Residue replacements in a nanobody designed against a DUF427 protein

The target was a bacterial DUF427 domain-containing protein.

Target sequence: MSMRPPAQPPGPGQESVWDYPRPPRLEPFDGTITVELGGTVIASTDRGWRVLETSHPPTYYLPREAFAPGALRDAPGSSWCEWKGQARYYDLVTEARTAPQAAWTYPAPTRGFESIAGAIAVMAGQVDRCTVNGETVEPQPGGFYGGWITSWIVGPFKGVPGSMGW

Starting nanobody, numbered sequentially along the chain: QVQLVESGGGLVQAGGSLRLSCAASRSSVRLGVMGWYRQAPGKQRELVADITLDGTTNYADSVKGRFTIARDNAKNTAYLQMNSLKPEDTAVYYCNALDPGPDGGDLWGQGTQVTVSS

Structure prediction before any mutation:
Amino acid sequence: MSMRPPAQPPGPGQESVWDYPRPPRLEPFDGTITVELGGTVIASTDRGWRVLETSHPPTYYLPREAFAPGALRDAPGSSWCEWKGQARYYDLVTEARTAPQAAWTYPAPTRGFESIAGAIAVMAGQVDRCTVNGETVEPQPGGFYGGWITSWIVGPFKGVPGSMGW
Amino acid sequence: QVQLVESGGGLVQAGGSLRLSCAASRSSVRLGVMGWYRQAPGKQRELVADITLDGTTNYADSVKGRFTIARDNAKNTAYLQMNSLKPEDTAVYYCNALDPGPDGGDLWGQGTQVTVSS
């Protein structure tokens, strides 16, 4: 049997993550994206991107200029994505709270992802609140990847118990 | 790049116990779901147990009541306590975790042999 679970069919206006491609697809996203930390909105944009990949909720990327001055602090560490290349990390910083390594960027992404060079993505579970079109995001389960779950995105999502190999 | 290193396998008589450990090679990131799968000769790899970051556990029916999974998040380490071992538990045991990095996927260890003699 496949390591692929039975996908739930999407209803009107919904997307199934099992209809997303692998390798992942990058697309512009014109909706409103916000990030909140320390009781304040530290990033807001209506011009971003999302990355769609089989089994995962979308990852959202915001332009660097969407972040409040001083909100991004260089952080140690890196990781490698087989599709996008080497990621670098940021702390997210406010007066009230710092979220270590809560954000990342691909400064020199591979072919097909050039549009997000230097754009910033956020681990929703490490900040107070993320929204897409005003809806509060639920972080992808499993403590990995960085997908954002909203009501129009249907799973099952990789990261739940037993989802290895999806 | 994070690597998973298993230890604790070996040969044991039926009814005995073993404790498997799985440690991440780098300490700077937290792992997501961690767990074990096993593969006996001629069989498909099967889930044994997994555990989420917040401690929620899941067990295969064949091991419930005999095996216990735990994790130490400060050490990025998971443990599988295997009691009341049976010859049917003989397999290569693979540690598995979700890669903690952005856009991460599955991480697998190289496997450790568990052999249960009758």

All structures and outcomes described here were computational predictions, and none was measured experimentally.

Ser28Asn + Leu98His + Asp103Glu was evaluated as a predicted loss in affinity. Binder Ser28 had made no consistent contact, but in CDR3, Leu98 had packed against target Phe144 and Met164, and Asp103 had formed a salt bridge with target Lys84. Polar histidine may have suited that hydrophobic patch poorly, although the mutant could not be placed reliably.

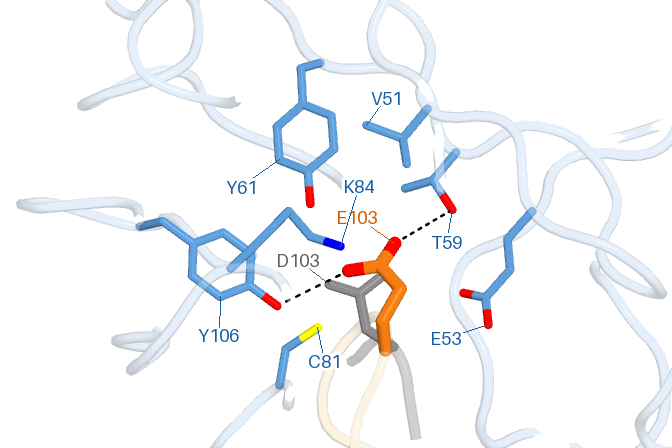
Asp103Glu near target Cys81, Lys84 and Tyr106, with the old side chain gray, the new one orange and target residues blue. Here and below, any dashes link polar atoms that lie close in one sampled model; the description keeps to bonds found in a majority of the models.

Pro100Tyr probably lowered affinity, according to the predictions. Binder Pro100 had only grazed target Met123, Gly143 and Phe144, and the mutant had no dependable pose. Proline restricts the backbone, so it may have served to shape CDR3.

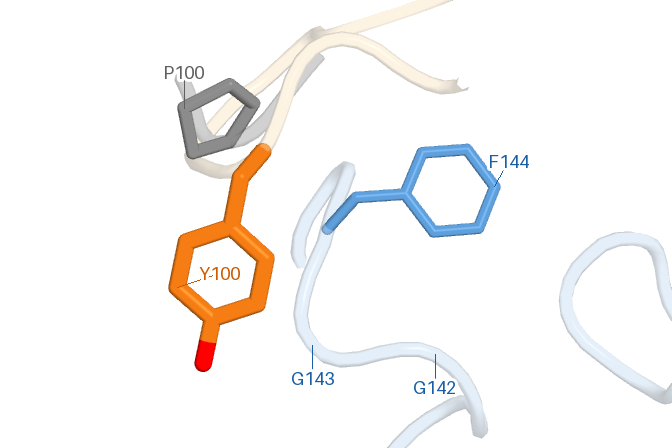
Pro100Tyr beside target Gly142, Gly143 and Phe144.

Were Val33Ala + Asp99Asn adopted, the target would be expected to bind more weakly. Binder Val33 in CDR1 had rested against target Met164, whereas Asp99 had merely brushed target Phe144. Alanine offers less hydrophobic surface, but the mutant's placement was too uncertain to confirm any lost packing.

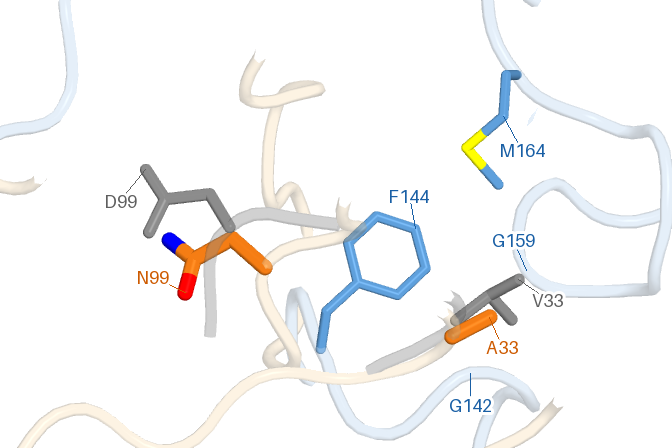
Val33Ala + Asp99Asn laid onto the earlier pose, with target Gly142, Phe144, Gly159 and Met164.

For Val33Tyr + Asn96Ser + Asp103Glu, the computed verdict was a loss. Binder Val33 and Asn96 had both touched target Met164, and enlarging one while shrinking the other could have spoiled that fit. No reliable pose emerged, and lengthening binder Asp103 could equally have been responsible.

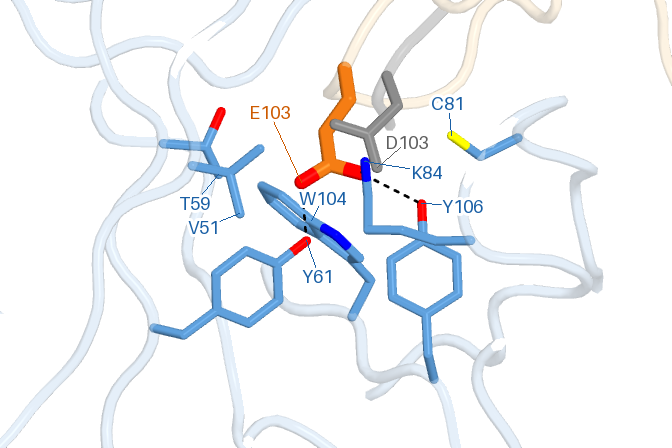
Asp103Glu with target Cys81, Lys84, Trp104 and Tyr106.

Asp99Phe + Gly101Trp + Asp106Met read as a probable loss in modelled affinity. It removed the charge through which binder Asp106 had paired with target Lys158 and put bulky rings at two lightly contacting loop positions. Either could have been costly, but the new contacts were unresolved.

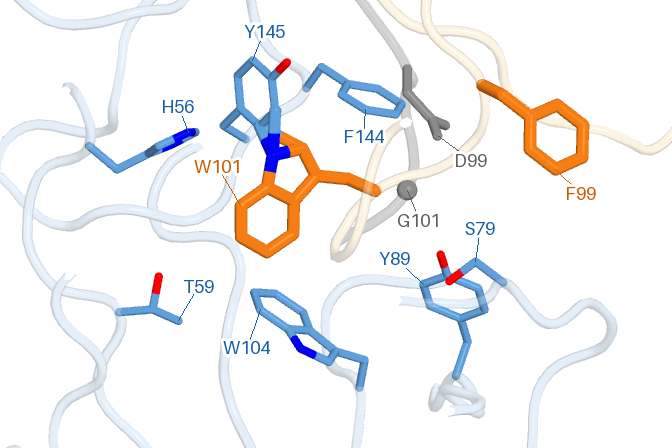
Gly101Trp + Asp99Phe with target Tyr89, Trp104, Phe144 and Tyr145.

With Asp99Asn alone, the target was predicted to be held more weakly. This replacement could therefore account for the earlier loss alongside Val33Ala. The contacts did not explain why, since binder Asp99 had scarcely met the target and the mutant's pose was uncertain.

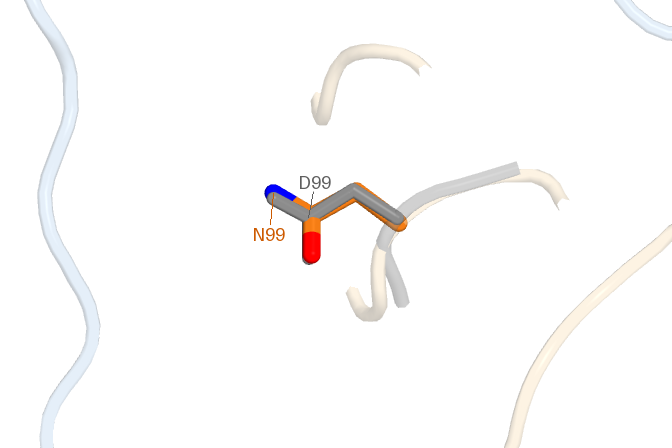
Asp99Asn laid onto the earlier pose, with no target residue close enough to draw.

Val33Ile + Asp106Glu was evaluated as a predicted gain and replaced the starting sequence as the working design. Binder Ile33 packed against target Pro161, whereas valine had contacted target Met164 and the Gly142 backbone. Binder Glu106 retained the salt bridge to target Lys158 and now also packed against it. Both replacements added reach while conserving chemistry, but their contributions were not separated.

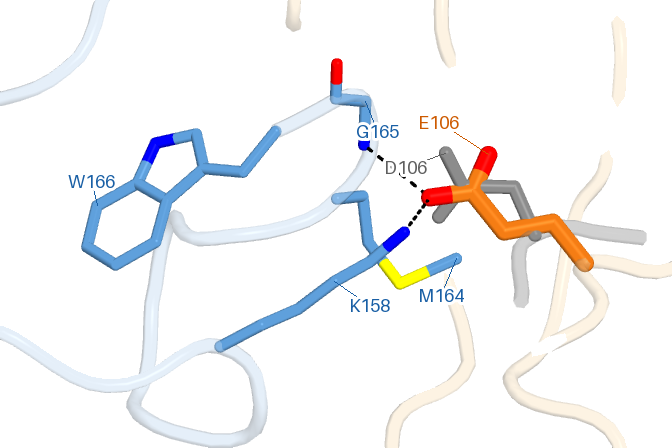
Asp106Glu with target Lys158, Met164, Gly165 and Trp166.

Asn96Glu + Pro102Thr probably caused a large loss, judging by predicted affinity. Binder Asn96 had adjoined target Met164, and Pro102 had lain against target Tyr89 and Trp104. No trustworthy pose was obtained, but a charge beside methionine and the removal of proline from aromatic neighbors were both plausible costs.

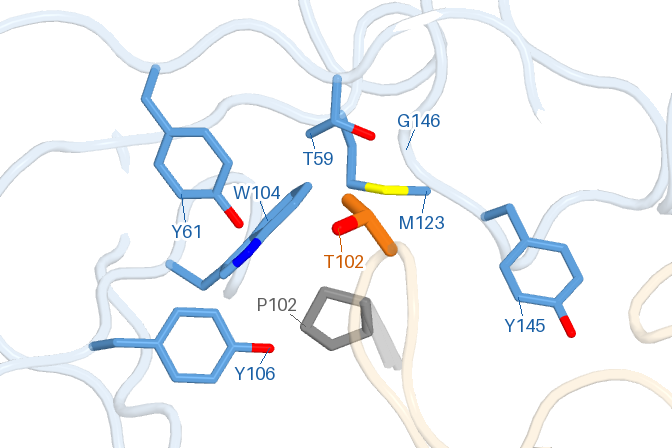
Pro102Thr with target Trp104, Tyr106, Met123 and Tyr145.

Were Asn58Lys + Asn96Phe + Leu98Ile adopted, far weaker binding would be expected. Binder Asn58 in CDR2 had contacted target Pro161, while Asn96 and Leu98 had met target Met164. A rigid ring or altered branching may have crowded the methionine, although the mutant could not be positioned with confidence.

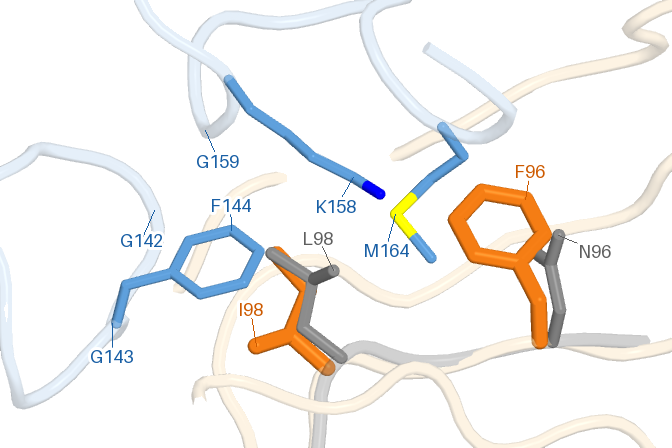
Leu98Ile + Asn96Phe with target Phe144, Gly159 and Met164.

For Asn58Tyr + Asn96Leu + Gly104Asp, the computed verdict was a gain, and all three entered the working design. Binder Tyr58 extended its position's contact from target Pro161 to Gly162, and Leu96 gave target Met164 a nonpolar partner. Where glycine had made only glancing contact, binder Asp104 formed salt bridges with target Arg22 and Lys158 and a hydrogen bond to His56. Together these apparently outweighed the nearby negative charge of target Glu53 and the lost packing of binder Glu106 on target Met164.

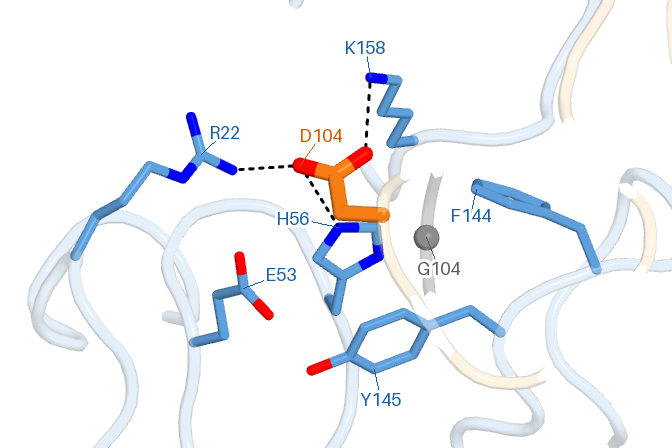
Gly104Asp with target Arg22, Glu53, His56, Tyr145 and Lys158.

Gly32Asp + Asp50Asn read as a large loss in modelled affinity. Binder Asp32 packed against target Gly142 and Gly143, where glycine had hardly made contact, and binder Ile33 lost target Gly159. Binder Asn50 touched target Pro161 but lacked the aspartate's hydrogen bond to the target Gly162 backbone and its packing on Met164. A neutral amide may have been a poorer acceptor there.

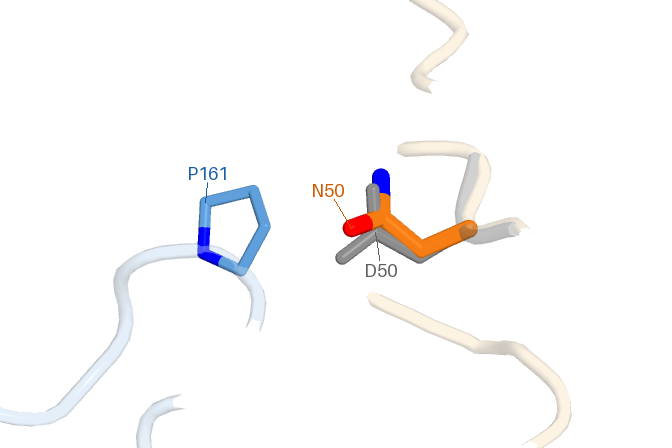
Asp50Asn beside target Pro161, with the old binder laid onto the new pose.

With Ile33Ala + Gly101Tyr + Asp104Gly, the target was predicted to be held far more weakly. Binder Ala33 still reached target Met164 but not Gly159, and Tyr101 lacked the glycine's backbone hydrogen bond to target Tyr145. Removing binder Asp104 also erased its salt bridges, a likely contributor that was not tested alone.

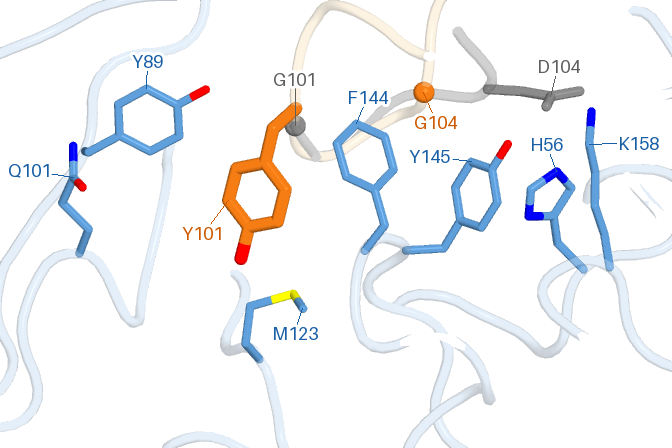
Gly101Tyr + Asp104Gly with target His56, Tyr89, Tyr145 and Lys158.

Leu96Met + Leu98Ala + Asp103Asn was evaluated as a large predicted loss. Binder Met96 still met target Met164, but Ala98 gave up packing on target Phe144 and Met164, and residue 103 moved from target Cys81 to Glu53. The pose shifted and hydrogen bonds to target Tyr145 and His56 disappeared, suggesting that CDR3 had lost an anchor.

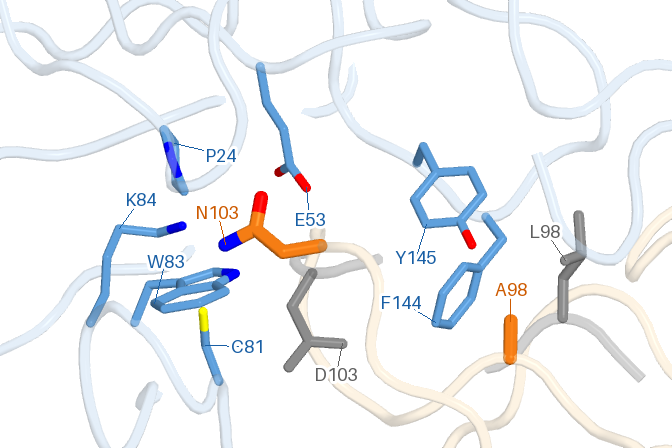
Asp103Asn + Leu98Ala with target Glu53, Cys81, Phe144 and Tyr145.

Leu98Val probably reduced affinity, according to the predictions. Valine still touched target Phe144 and Met164, but binder Gly101 lost its hydrogen bond to target Tyr145, and binder Asp104 its salt bridge to target Arg22. The shorter side chain may have kept its packing by displacing the loop.

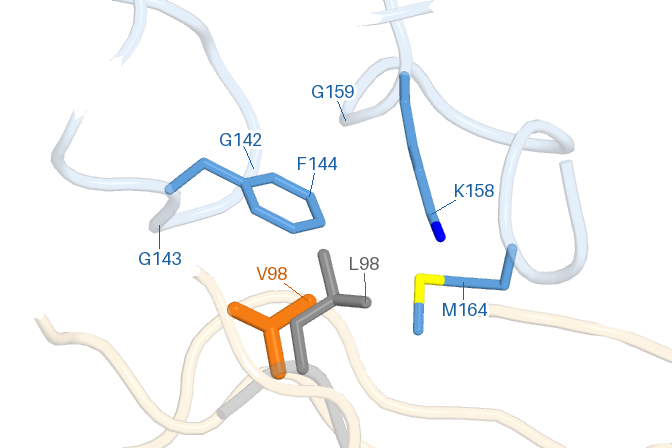
Leu98Val with target Phe144, Gly159 and Met164.

Were Asp50Glu adopted, a weaker hold on the target would be expected. Glutamate preserved the hydrogen bond to target Gly162 and the contact with Met164, but binder Thr52 and Thr56 parted from target Pro161. The extra length may have pushed CDR2 away.

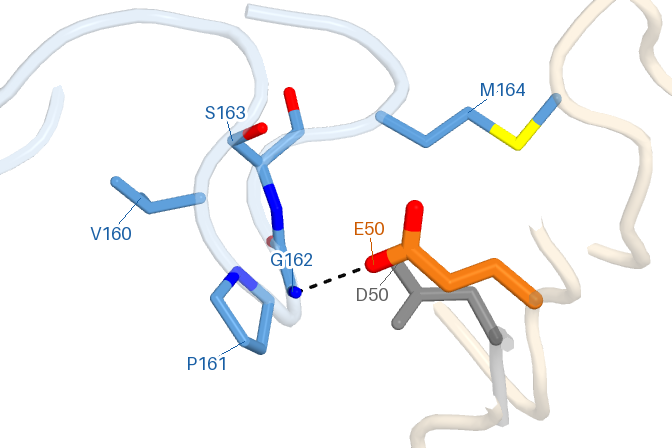
Asp50Glu with target Pro161, Gly162 and Met164.

For Gly32Asp alone, the computed verdict was a gain, and it entered the working design. Binder Asp32 again turned a faint contact into packing against target Gly142 and Gly143, whose lack of side chains presumably left room, while binder Ile33 again lost target Gly159. This implicated Asp50Asn in the earlier large loss.

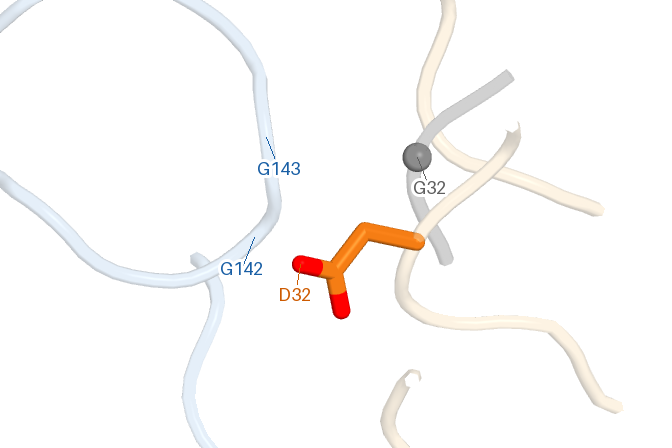
Gly32Asp beside target Gly142 and Gly143.

The best design overall carried Gly32Asp + Val33Ile + Asn58Tyr + Asn96Leu + Gly104Asp + Asp106Glu. It had a confidently modelled interface and was predicted to bind far better than the starting nanobody.

Final sequence: QVQLVESGGGLVQAGGSLRLSCAASRSSVRLDIMGWYRQAPGKQRELVADITLDGTTYYADSVKGRFTIARDNAKNTAYLQMNSLKPEDTAVYYCLALDPGPDDGELWGQGTQVTVSS

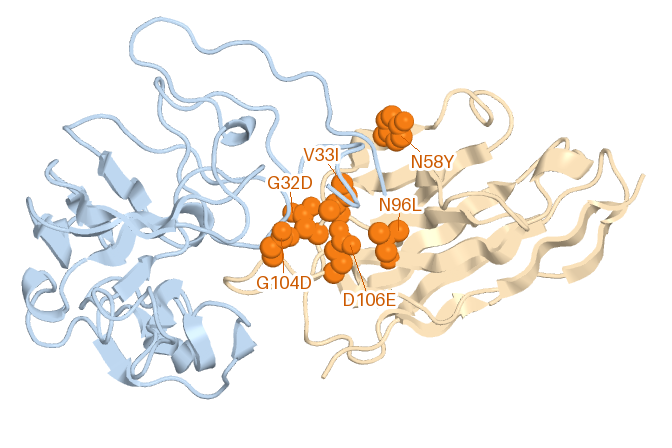
The final complex, with the target pale blue, the binder pale orange and side chains differing from the start as orange spheres.

The predictions favored a hydrophobic surround for target Met164, supplied by binder Ile33, Leu96 and Leu98 with framework Tyr37 and Leu47. Against target Pro161 and Gly162, they favored aspartate specifically at binder position 50, accompanied by Thr52, Thr56 and aromatic Tyr58. Acidic binder residues 104 and 106 complemented target Lys158, with Asp104 also reaching target Arg22 and His56, while binder Asp32 covered target Gly142 and Gly143. Of the retained replacements, only Gly32Asp was tested alone.

The predictions disfavored shortening binder Leu98, lengthening or neutralizing Asp50, and the replacements Asp99Asn and Pro100Tyr, despite sparse contacts at those last two positions. On the weaker evidence of combined replacements, they also favored avoiding charged or aromatic residues at binder position 96 and preserving Gly101, Pro102 and Asp103, which respectively engaged the target's Tyr145 backbone, its Tyr89 and Trp104, and its Cys81 and Tyr106.